Single-residue swaps in an antibody Fv against a bacterial GIY-YIG domain-containing protein

Target, GIY-YIG domain-containing protein (residues carry no prefix): MIRLGSLAGYAFSGPRLLAGWAPPAEPGVYAILYKPEPERERYAVVYVGHADDLTAEGLPLRHPRAHCWTQRAGGKWRLHVATLSIPGGTRGHREMVAEELISMYTPHCNAERYDGSWREEWIL

Starting Fv (heavy chain H: and light chain L:, each numbered sequentially): VH: QVQLQESGPGLVKPSQTLSLTCSFSGFSLDDDAESVGWIRQPSGKGLEWLAHIFRTDYKLYNPSLKSRLTISKDTSKNQVSLKITSVTAADTAVYFCAHLNGEESPFDYWGQGTLVTVSS VL: DIQMTQSTSSLSASVGDRVTITCRASQSVRKWLNWYQQKPGKAVKLLIYYASKLQSGVPSRFSGSGSGTDYTLTISSLQQEDFATYFCQQLINDHSTFGQGTKLEIK

Predicted structure:
Amino acid sequence: MIRLGSLAGYAFSGPRLLAGWAPPAEPGVYAILYKPEPERERYAVVYVGHADDLTAEGLPLRHPRAHCWTQRAGGKWRLHVATLSIPGGTRGHREMVAEELISMYTPHCNAERYDGSWREEWIL
Amino acid sequence: QVQLQESGPGLVKPSQTLSLTCSFSGFSLDDDAESVGWIRQPSGKGLEWLAHIFRTDYKLYNPSLKSRLTISKDTSKNQVSLKITSVTAADTAVYFCAHLNGEESPFDYWGQGTLVTVSS
Amino acid sequence: DIQMTQSTSSLSASVGDRVTITCRASQSVRKWLNWYQQKPGKAVKLLIYYASKLQSGVPSRFSGSGSGTDYTLTISSLQQEDFATYFCQQLINDHSTFGQGTKLEIK
């Protein structure tokens, strides 16, 4: 479990190795992470997204932004994912959580100007 | 305790397919943090990374060899396999499998290696 | 592909010496560089990961340093059991490569 957000934050499930993760067929907010310093349990947030169905996003590594994630983290070996389920929540709730996290962390791969040929598929 | 052991044919004729098996214990490929790779070493030479496989069946290959390599896994048997097609004398080497620590990404545990000789 | 170069293929030293083995990458590997020890008849052993972090169970006489393209493995006081071949390895991006190895011979 990793907490993302301000003081109380949101309790995300994970982080777990992205290349080893099979997305569940359920709605969720997801954060793509890597460890800048491998000896510390500190993660940098490289992307935040949400979906009505996590299997429909191309996760884990067929996602439109996976180029950006990989370049930022230094390889697919480095990428992790954390997810937040909001039971009974709506698309609007997931959008609000994702917007808060994007505003807070300014993830490199949510920006329009990233080093890949891909522009964001989703922005809050 | 993590342990890995390679098995292979010992001797293979040129143009045939080389098949290798890595049997391991102390971890499972049902765990998303665990993965296995293959490395080889020709006699008196350095190490060459070949391929890697993750729980989701996601695979990475050495690009210079990709057209000849196939990596696969059998999670229920705790095994990972590597095939190399159209072998030549240049494929004579000791072949190692190794466990990758998904958090820091080193090959932290290796098998003892198995020698494969490609000879007529 | 990132080329890893260990400019010294063989090195002789005496017990008690300080030994430095170097590794250069063709482009920055951002400290994602590991060091391994290989002895005849034994499994390859991880010594150092992330350029400078000592693997559990490795004696403290081993240390690593470097950044960008230039990395070193240092053995502060060489022991007889340190006769081996040492390899650096980068694991950045999707393809791993190893240096050619440096064989350490003890006089």

All structures and binding changes here come from computational predictions for each variant, and none is measured.

Candidate 1. The swap is G to L at position H:102, in CDR-H3, where the glycine only grazes target L17, W77 and H80. My read of the prediction is a probable large loss in affinity. The variant cannot be placed on the target with confidence. Leucine may not fit here, or the loop may need glycine's backbone freedom.

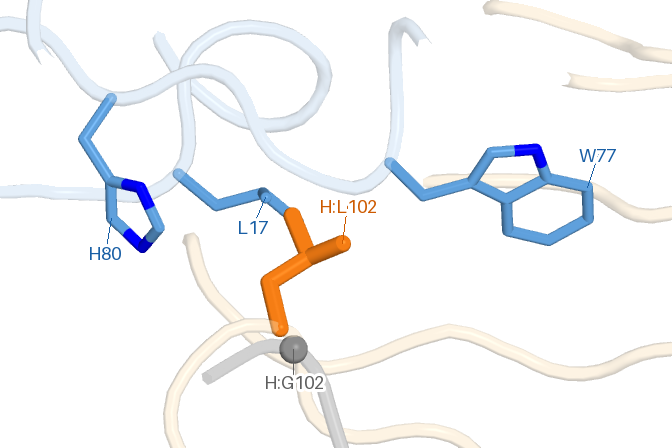
G to L at H:102, overlaid on the earlier pose, with the old residue gray, the new one orange and target L17, W77 and H80 blue. Only one of the repeated predictions is pictured each time, with dashes for its possible hydrogen bonds; the text goes by what most predictions agree on, which may be fewer bonds.

Candidate 2. N to G at position L:93 removes a CDR-L3 side chain from a residue whose backbone hydrogen-bonds to target W77. Applied to this binder, it yields predicted binding about equal to the working design's, and is not kept. The bond survives, plausibly because it needs no side chain. Contacts gained elsewhere, such as L:K31 against target P38, may offset losses that include the H:E103 salt bridge to target K35.

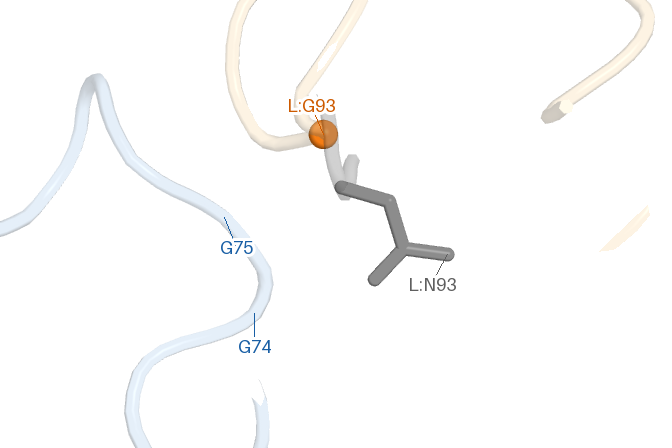
N to G at L:93, beside target G74 and G75.

Candidate 3. W to D at position L:32 replaces a CDR-L1 ring that lies against target P38 and R78. For binding to the target, this is predicted to be strongly detrimental. No reliable complex emerges. Although aspartate could pair with arginine, it probably cannot replace the broad surface that tryptophan offers both residues.

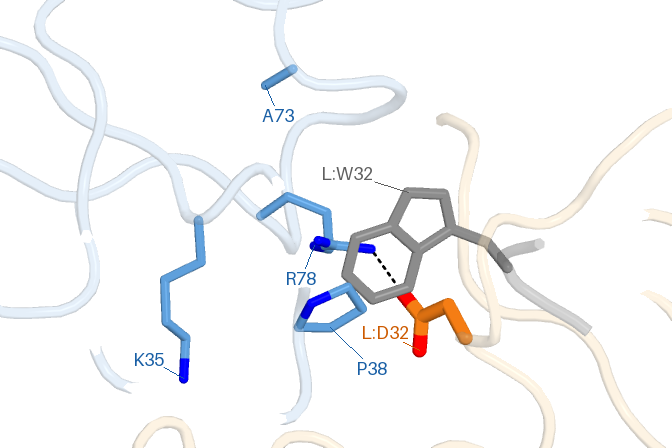
W to D at L:32, with target K35, P38, A73 and R78.

Candidate 4. S to A at position H:105 takes the hydroxyl from a CDR-H3 residue in faint contact with target W77 and R78. The variant is expected to bind less avidly than the working design. Its placement is uncertain, and such slight contacts do not explain the drop. The hydroxyl may help shape the loop.

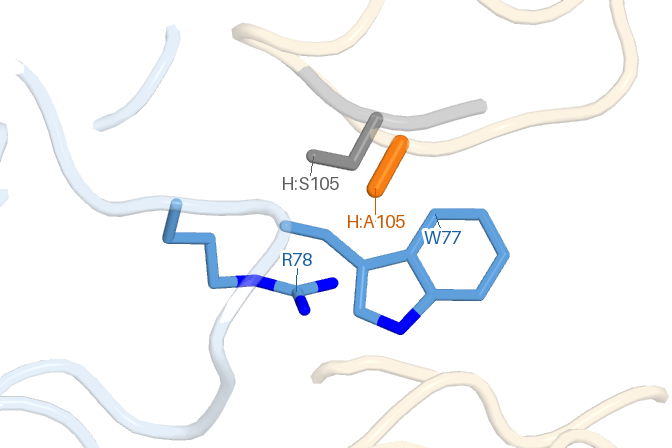
S to A at H:105, near target W77 and R78.

Candidate 5. D to E at position H:32 lengthens a CDR-H1 acid that rests on target R16 and G20. The modelled interaction benefits, and this becomes the working design. H:E32 keeps both contacts and adds a salt bridge to R16, while H:R55 now packs against G20. The extra methylene likely brings the carboxylate within reach of the arginine.

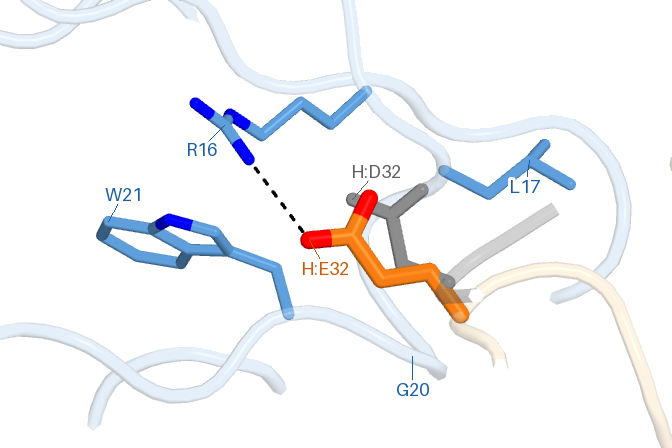
D to E at H:32, with target R16, L17, G20 and W21.

Candidate 6. L to K at position H:60 alters a CDR-H2 residue that sits against target W77. I read the prediction as a steep fall in affinity. No dependable binding arrangement is found. The leucine is part of a largely nonpolar pocket around W77, where burying a charge is probably costly.

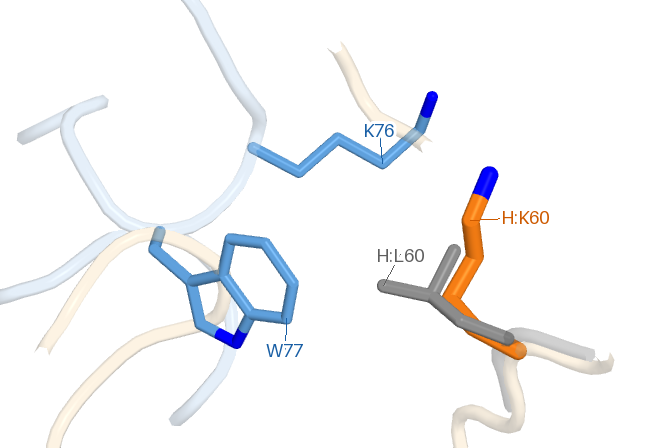
L to K at H:60, overlaid on the earlier pose beside target K76 and W77.

Candidate 7. E to S at position H:32 replaces the glutamate that touches target G20 and pairs with R16. Applied to the working design, it yields a much looser binder in the prediction. The pose is unresolved. Serine is short and neutral, so the order of E over D over S suggests that both charge and reach matter.

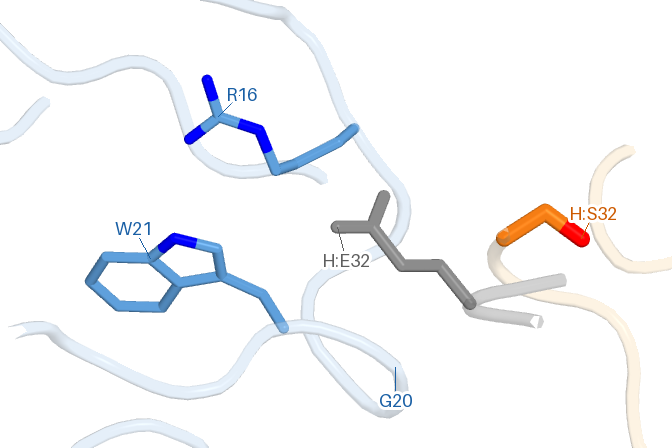
E to S at H:32, facing target R16, G20 and W21.

Candidate 8. R to G at position L:30 removes a CDR-L1 side chain that hydrogen-bonds to the backbone of target R72. For computed binding, the swap is highly detrimental. There is no trustworthy pose to inspect. Glycine cannot make that side-chain bond, and it may also loosen the loop carrying L:W32.

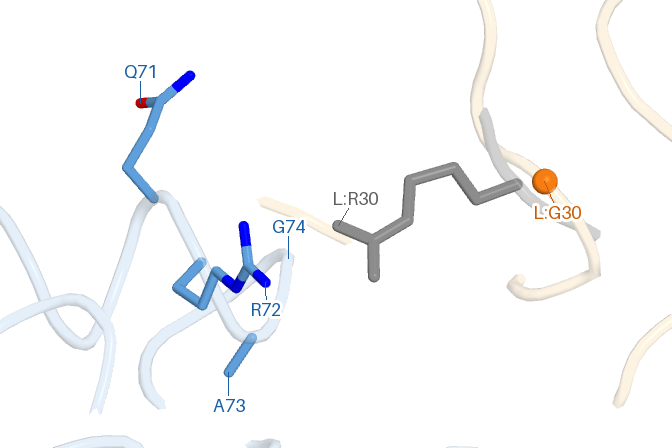
R to G at L:30, alongside target Q71, R72, A73 and G74.

Candidate 9. D to Y at position L:94 changes a CDR-L3 acid that lies against target K76 and forms a salt bridge with it. The variant is predicted to bind far less avidly than the working design. Its contacts cannot be assigned reliably. Loss of the charge pair is a likely cause, perhaps compounded by the ring's bulk.

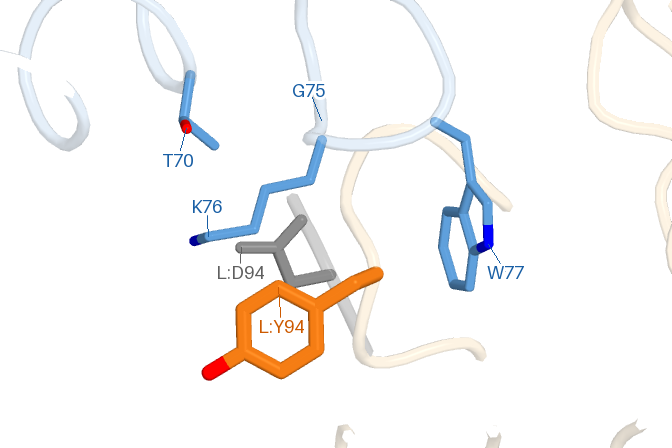
D to Y at L:94, overlaid on the earlier pose with target T70, G75, K76 and W77.

Candidate 10. G to W at position H:102 puts an indole where glycine just brushes target L17 in the working design. The predicted interaction suffers badly. As with leucine, no convincing complex forms. Both results fit a need for little bulk or for a backbone shape that favors glycine.

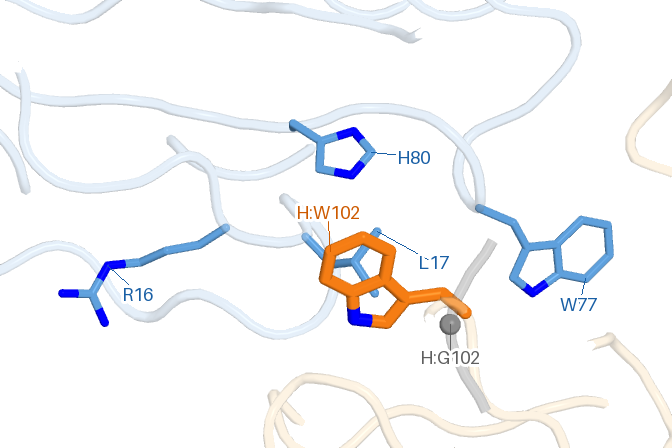
G to W at H:102, overlaid on the earlier pose with target R16, L17, W77 and H80.

Candidate 11. E to A at position H:103 trims a CDR-H3 residue that forms a salt bridge with target K35 and leans on R78. My read is a probable loss in modelled affinity. Alanine still touches R78 but cannot pair with K35. Elsewhere H:F54 gains packing on target L17, while H:R55 and H:T56 lose theirs on G20 and A19, so the missing charge may be only part of the cause.

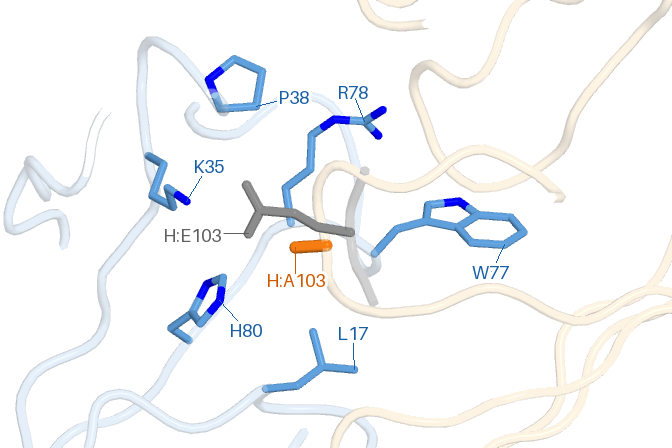
E to A at H:103, with target residues including K35, P38 and R78.

Candidate 12. T to F at position H:56 enlarges a CDR-H2 residue that hydrogen-bonds to the backbone of target A19 and nestles against A19, G20 and W21. In this binder, it yields looser predicted binding. The ring covers G20, W21 and A22 but gives up the hydrogen bond, and H:E103 now sits near the like-charged target E41. The new packing apparently does not repay the lost hydroxyl.

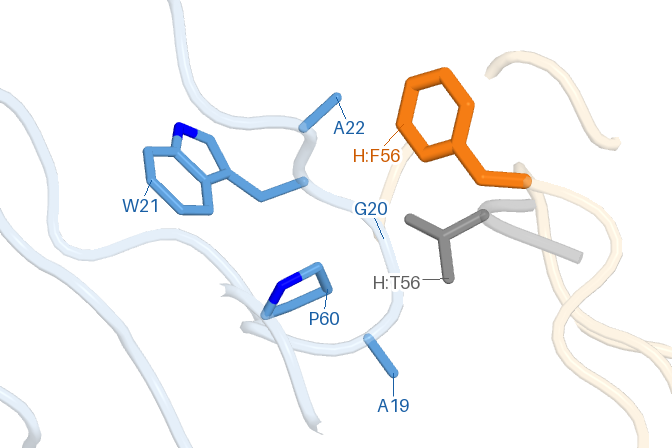
T to F at H:56, with target A19, G20, W21, A22 and P60.

Candidate 13. L to F at position H:100 changes a CDR-H3 side chain in contact with target W77. For predicted binding the swap is beneficial, and it joins H:E32 in the working design. Phenylalanine still meets W77, and packing is gained by H:W49 on W77, H:F54 on L17 and H:E32 on W21. An aromatic ring probably fills the pocket better, outweighing the loss of the H:E103 salt bridge to K35 and of hydrogen bonds from L:R30 to R72 and L:L91 to R78.

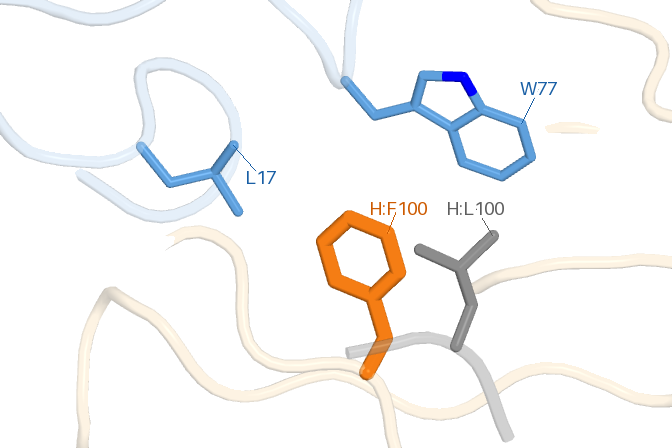
L to F at H:100, beside target L17 and W77.

Candidate 14. D to H at position L:94 replaces an aspartate that now touches target G75 and K76, holding K76 by both a salt bridge and a hydrogen bond to its backbone. The variant is expected to bind much less avidly than the working design. It has no well-defined placement. Histidine, like tyrosine, is larger and lacks the negative charge, which suggests that K76 prefers a compact acid.

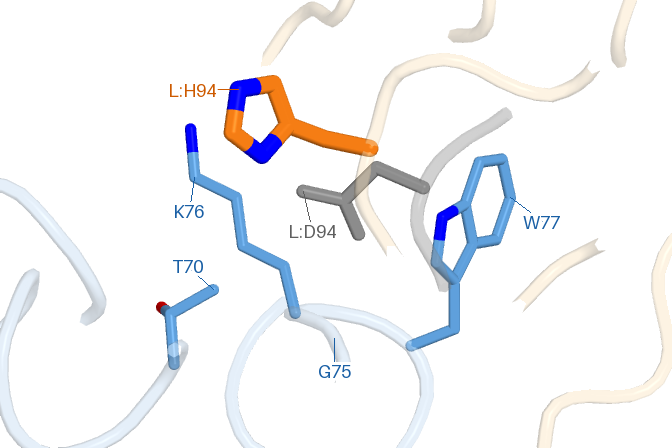
D to H at L:94, with target T70, G75, K76 and W77.

Candidate 15. Y to H at position H:58 shrinks a CDR-H2 ring that rests against target L61 and K76. The computed interaction is essentially unaffected, and the working design keeps tyrosine. Histidine retains both contacts, though the L:I92 backbone loses a hydrogen bond to target R78. A smaller ring seems sufficient here.

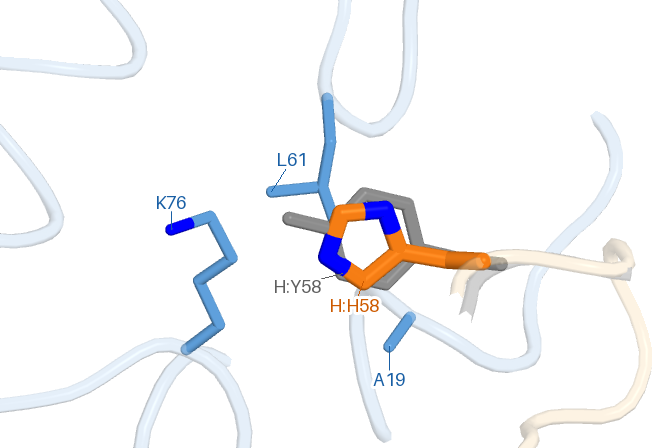
Y to H at H:58, near target A19, L61 and K76.

Candidate 16. A to E at position H:33 extends a CDR-H1 residue that scarcely reaches target L17. My read of the prediction is a probable gain in affinity, and the swap is kept. Glutamate packs against target R16 and L17 and hydrogen-bonds to the L17 backbone, while L:R30 loses a bond to the backbone of target A73. The gain likely comes from reach and hydrogen bonding, since no new salt bridge appears.

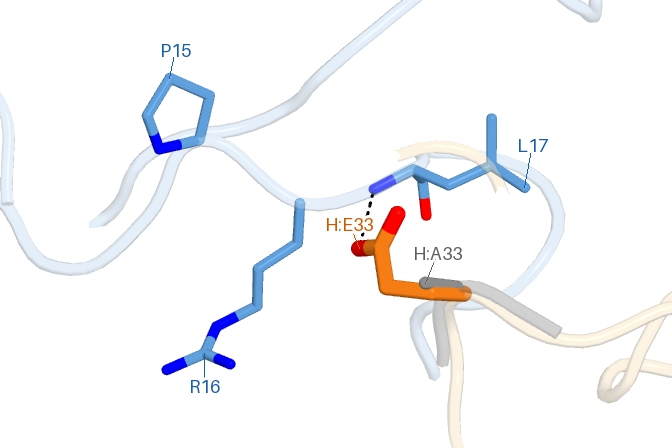
A to E at H:33, with target P15, R16 and L17.

The best design is candidate 16, which carries D to E at H:32, A to E at H:33 and L to F at H:100. Its predicted binding is far better than that of the starting Fv.

Final Fv: VH: QVQLQESGPGLVKPSQTLSLTCSFSGFSLDDEEESVGWIRQPSGKGLEWLAHIFRTDYKLYNPSLKSRLTISKDTSKNQVSLKITSVTAADTAVYFCAHFNGEESPFDYWGQGTLVTVSS VL: DIQMTQSTSSLSASVGDRVTITCRASQSVRKWLNWYQQKPGKAVKLLIYYASKLQSGVPSRFSGSGSGTDYTLTISSLQQEDFATYFCQQLINDHSTFGQGTKLEIK

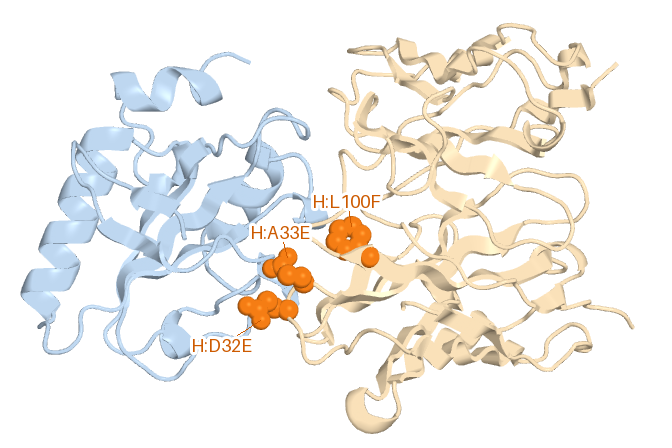
The whole final complex, with the target pale blue, the binder pale orange and the side chains that differ from the start as orange spheres.

The predictions favor a binder that surrounds target W77 with aromatic and nonpolar side chains: H:W49, H:H52, H:F54, H:L60, H:F100 and H:F107. Phenylalanine suits H:100 better than leucine, and lysine at H:60 is strongly disfavored. Nearby, L:W32 supplies a broad ring for target P38 and R78.

They also favor acids at specific sites: glutamate at H:32 to pair with target R16, glutamate at H:33 to reach the L17 backbone, and aspartate at L:94 for K76. Threonine at H:56 provides a hydrogen bond to the target A19 backbone. H:E103 and L:R30 are preferred to the small residues tried, although their original polar contacts are absent from the best design and may not be the reason. There is more latitude at L:93, which binds through its backbone, and at H:58, which accepts a smaller ring.

On these predictions, the changes to avoid are bulk at H:102 or H:56, rings in place of the L:94 acid, a positive charge at H:60, and removal of the H:32 carboxylate, the L:32 ring or the H:105 hydroxyl.